The target was a cupin domain protein from Pseudomonadota.

Target sequence: MLSFSKAHQAVTAAVAVIAFAAAGAHAETAPDPAAGITRTMLQRYAIPGSDQEMRMDLIVFPPGAASPLHHHPVAGLNYFLEGTAESAYGDEAPRLYHAGESLQDRVAIPHTLFRNADQRAVLRFLIFYTVKVGQPYLVVP

Starting binder sequence: SSEFLEELEEILEGGEELTVEEFPELFKKFVEEMAEHADDPEFFGKEGAELFEKFIEIFQRFMEEHQ

All structures and outcomes described here were computed, and none was measured.

The first trial, F30L in the binder's second helix, ranked lower than the starting design. Neither version had a reliably modelled position on the target, so the decline could not be traced to a contact.

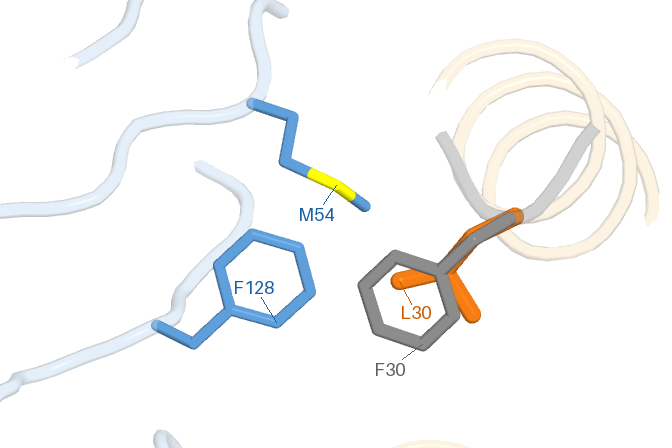
F30L near target M54 and F128, with the old binder overlaid on the new pose, the old side chain gray, the new one orange and target residues blue. Here and below, any dashes link polar atoms that lie close in one sampled model; the description keeps to bonds found in a majority of the models.

A35I, in the same helix, was computed to be unfavorable. Isoleucine added branched bulk, but the binder's placement remained too uncertain to show why that mattered.

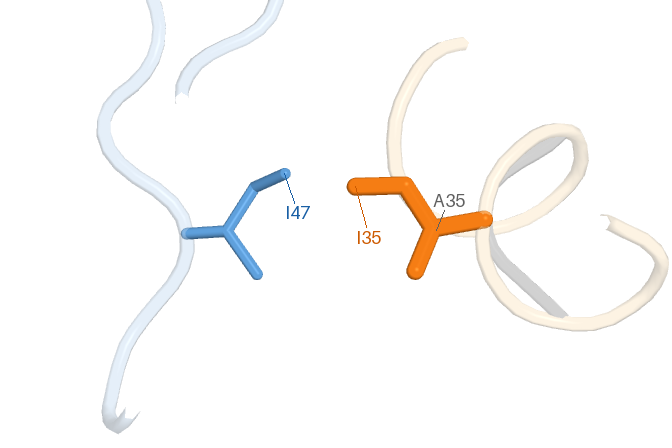
A35I near target I47, with the old binder overlaid on the new pose.

With E57G, in the third helix, predicted affinity held about level. Removing the acidic side chain left the binding mode unresolved, and the starting design stayed in place.

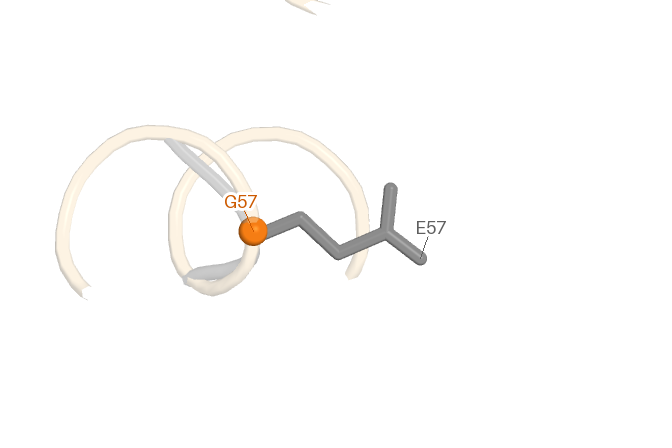
E57G, with the old binder overlaid on the new pose and no target residue close enough to draw.

F59E, also in the third helix, raised predicted affinity sharply and became the best design so far. The binder now took up a defined position, with E59 just grazing target M54. So faint a contact hardly explained the gain, though replacing a hydrophobic ring with a charge may have discouraged competing orientations.

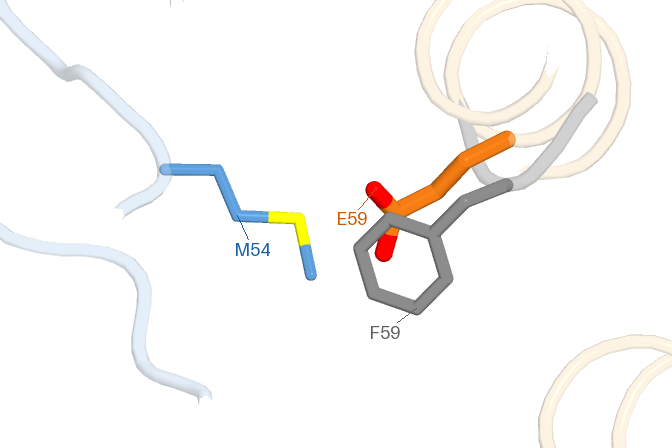
F59E beside target M54.

Next door, Q60L ranked far lower. Glutamine had rested against I47 in a target loop, and with leucine the model no longer placed the binder reliably. The polar amide may have suited a partly exposed spot, although the contacts did not establish this.

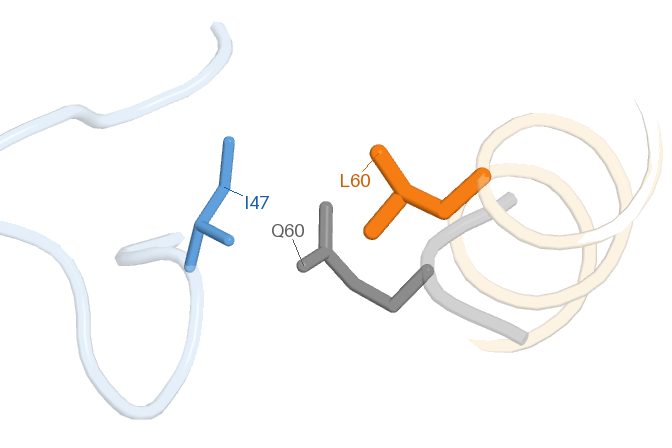
Q60L beside target I47.

Predicted affinity fell steeply with A35Q. The alanine had lain against Y79 on a target strand, and glutamine left no dependable binding mode. Together with the earlier isoleucine result, this suggested that position 35 was better kept small.

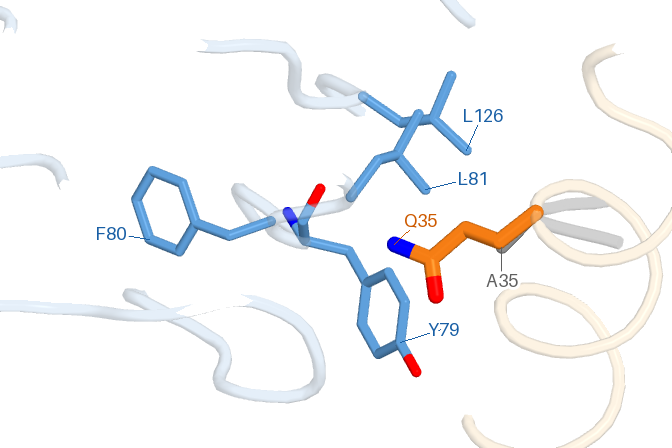
A35Q near target Y79, L81 and L126, with the variant overlaid on the earlier design's pose.

E32K, in the second helix, was computed to be favorable and was carried forward. Both glutamate and lysine only brushed target Y79, so the contacts did not account for the gain. The charge reversal may have eased repulsion on the binder's very acidic surface.

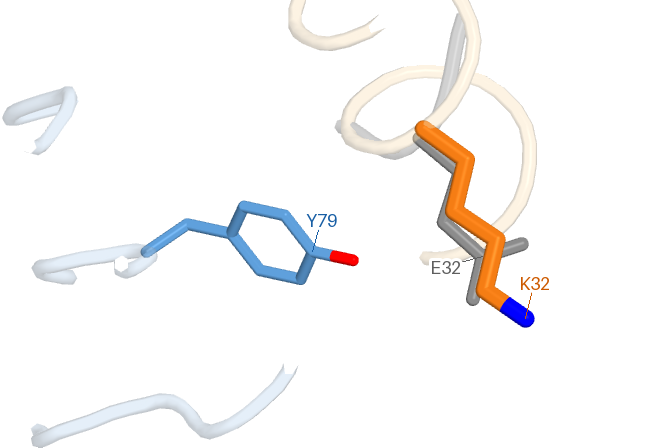
E32K beside target Y79.

I56A, in the third helix, ranked higher and was also kept. Alanine still met target Y45 and M54, as isoleucine had. Meanwhile binder F30 and F55 came against M54, and binder E57 gained a hydrogen bond to Y45. The smaller side chain probably let its neighbors settle closer to the target.

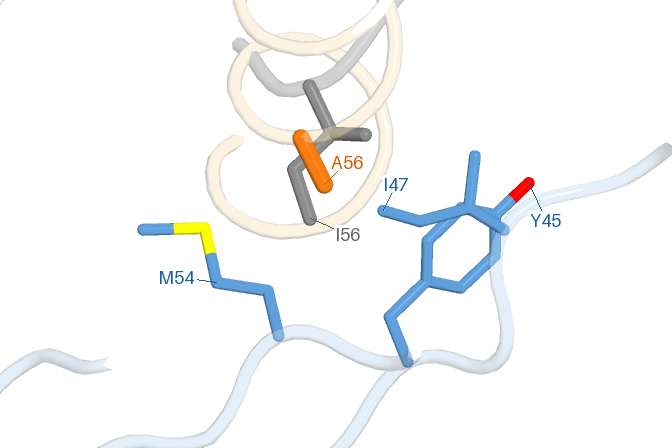
I56A among target Y45, I47 and M54.

The swap F52L, a turn earlier in that helix, caused a large drop in predicted affinity. Phenylalanine had spanned two target strands, covering Q43, R44 and Y45 on one and M54, R55 and M56 on the other. Leucine no longer reached R55 or M56, a loss of coverage that this version of the binder apparently could not absorb.

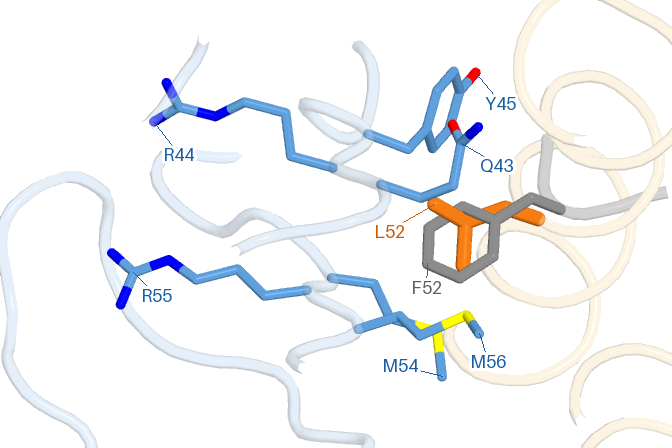
F52L against target Q43 to Y45 and M54 to M56.

E57D left the ranking essentially unchanged and was not adopted. The shorter aspartate preserved both the packing and the hydrogen bond with target Y45, so either acid seemed able to serve.

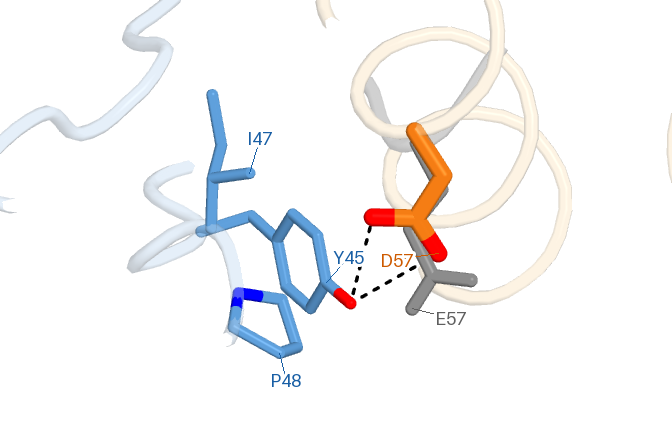
E57D near target Y45, I47 and P48.

The next trial combined V31A, A38V and E53Q, and predicted affinity rose, making this the best design so far. In the second helix, A31 retained valine's contacts with target Y79 and F128. In the following loop, A38 had only skimmed target L42, L81, R124 and L126, whereas V38 nestled against L58 and L81, a natural match of aliphatic side chains. Q53, in the third helix, lay on target Y45 as glutamate had. Binder F27 took up contact with target M54 while F30 lost it, and binder K32 settled onto Y79. No single swap could be given the credit.

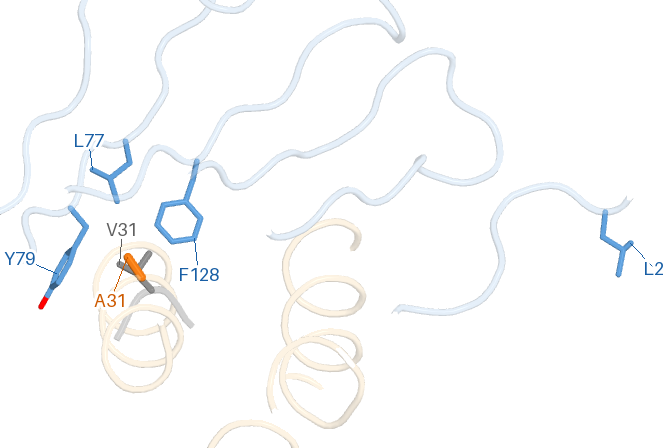
V31A near target L77, Y79 and F128.

P24M, early in the second helix, made no appreciable difference to predicted affinity and was left out. Proline had made no lasting contact, and methionine reached only the fringes of target L77 and Q104, while binder E57 stopped packing on Y45. Position 24 appeared peripheral.

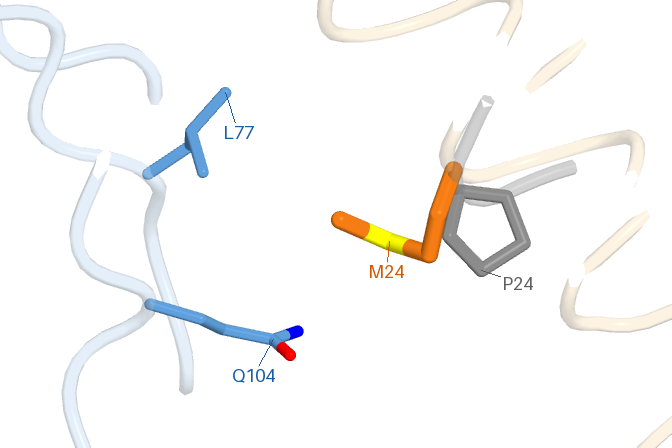
P24M near target L77 and Q104.

Together, F27Y, Q53L and A56F were computed to be strongly unfavorable. The binder's Y27 kept target L77 and F128 and hydrogen-bonded to the F128 backbone, but lost M54. Its L53 left target Y45 and merely skirted A46, I47 and P48, while its F56 gave up Y45 to lie on I47, M54 and T130.

The whole binder shifted. Its F44 and A49 made new contacts with target Y45, and its F52 with F128, but M34 parted from target M56, and V38 from L58 and L81. A large ring at position 56 may have pried the helix away, in keeping with the earlier benefit of alanine, but the swaps were not tested separately.

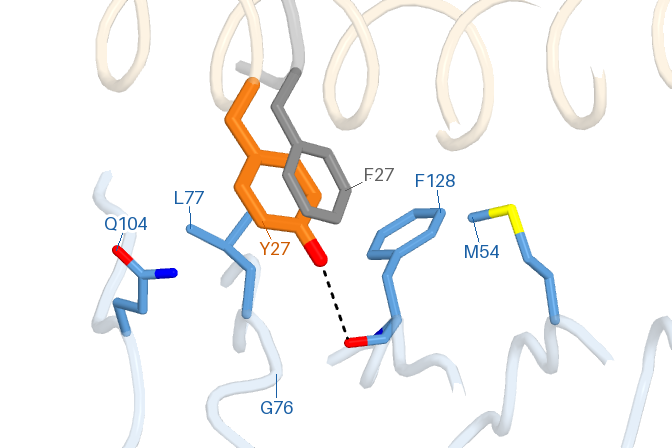
F27Y near target M54, L77 and F128.

F52L was then tried again, now with A31, V38 and Q53 present, and ranked about level with the best design so far. Leucine again lost target R55 and M56, and binder V38 slipped off L58. The contacts did not explain the milder outcome, though the intervening swaps may have made the binder less reliant on the ring. Phenylalanine was retained.

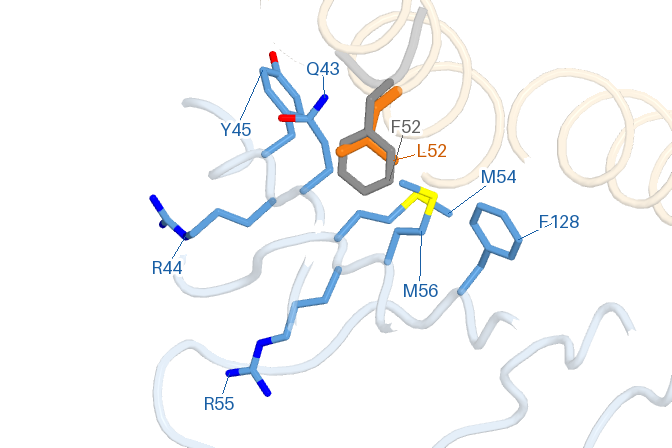
F52L near target Q43 to Y45, M54 to M56 and F128.

Pairing A35F with V38P sent predicted affinity far down. The binder's A35 had sat on target Y79 and its V38 on L58 and L81, but the variant had no well-defined placement. A ring at position 35 may have been too large, like the earlier replacements there, or proline may have distorted the loop.

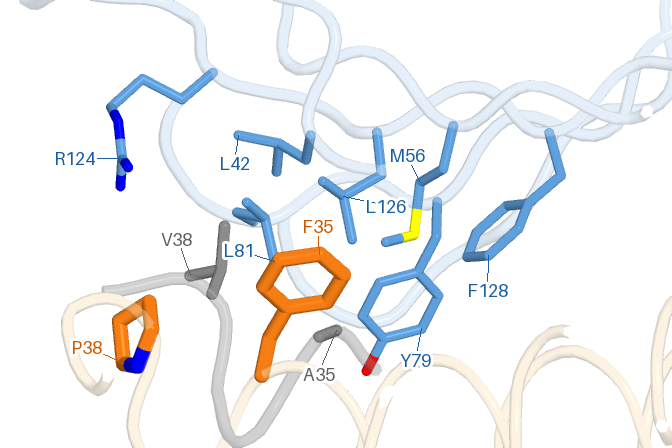
A35F and V38P near target Y79, L81, R124 and L126.

A31L with Q53R ranked much lower. Leucine stayed on target Y79 but lost F128, while arginine lay on Y45 as glutamine had. The binder moved, bringing its F52 and F55 onto F128 but separating its F27 from M54, K32 from Y79 and M34 from F128. Crowding at position 31 was a plausible cause, although a contribution from arginine could not be excluded.

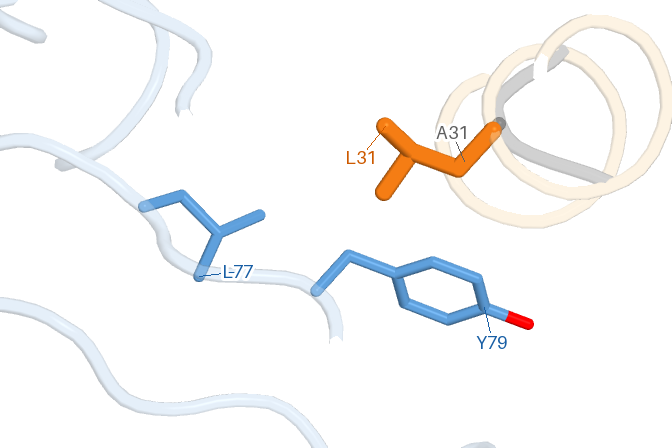
A31L near target L77 and Y79, with the old binder overlaid on the new pose.

F44L and E57L, both in the third helix, were computed to be favorable as a pair and were kept. L44 preserved the packing on target L42 and the backbone hydrogen bond to Q43, while giving up phenylalanine's packing on Q43 and M56. L57 lost glutamate's hydrogen bond to target Y45 but still lay against it, offering the ring a nonpolar partner. Binder M34 gained contact with Q43, and V38 left L58. Either swap, or both, could have produced the gain.

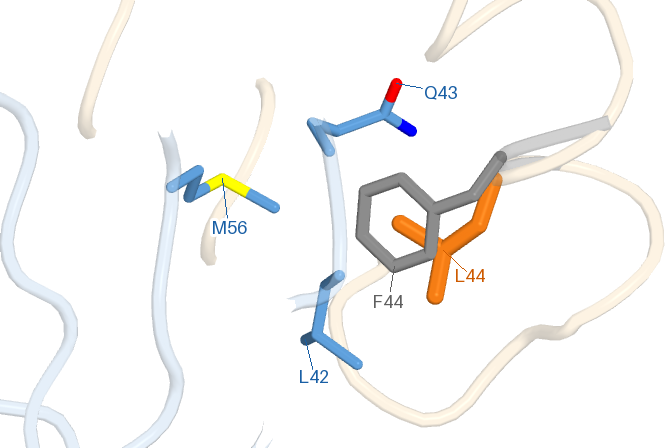
F44L beside target L42, Q43 and M56.

This was the best design overall. It ranked far above the start, had a confidently modelled interface, and carried V31A, E32K, A38V, F44L, E53Q, I56A, E57L and F59E.

Final binder sequence: SSEFLEELEEILEGGEELTVEEFPELFKKFAKEMAEHVDDPEFLGKEGAELFQKFALIEQRFMEEHQ

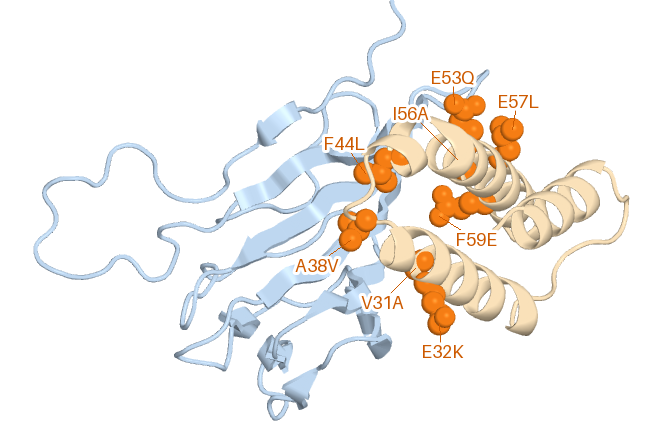
The final complex, with the target pale blue, the binder pale orange and side chains that differ from the start shown as orange spheres.

The predictions favored a binder that laid two helices across the target's largely hydrophobic strands, with large side chains reaching in and small ones allowing a close approach. On the second helix, F27, F30 and M34 supplied nonpolar bulk around target F128, with F27 also covering L77 and M54, and M34 reaching Q43 and M56. Alanines at 31 and 35 sat against target Y79, joined by K32. In the loop, aliphatic V38 met target L81 and L126, and acidic D39 formed a salt bridge with R124.

On the third helix, L44 packed on target L42 and hydrogen-bonded through its backbone to Q43. F52 bridged the strands bearing target Y45 and M54, with F55 adding cover on M54, while Q53, a small A56 and L57 gathered around Y45. Position 57 accepted varied chemistry and did not appear to need a hydrogen bond. Polar residues suited the helix's far end, where E59 hydrogen-bonded to target T130 and Q60 rested on I47.

The predictions argued against enlarging binder position 35, returning to isoleucine at 56, or putting phenylalanine at 59 or leucine at 60. Leucine at 52 was costly in one setting and neutral in another, leaving phenylalanine the safer choice. Leucine at 31, phenylalanine at 56 and proline at 38 also called for caution, though each was tested only alongside other swaps.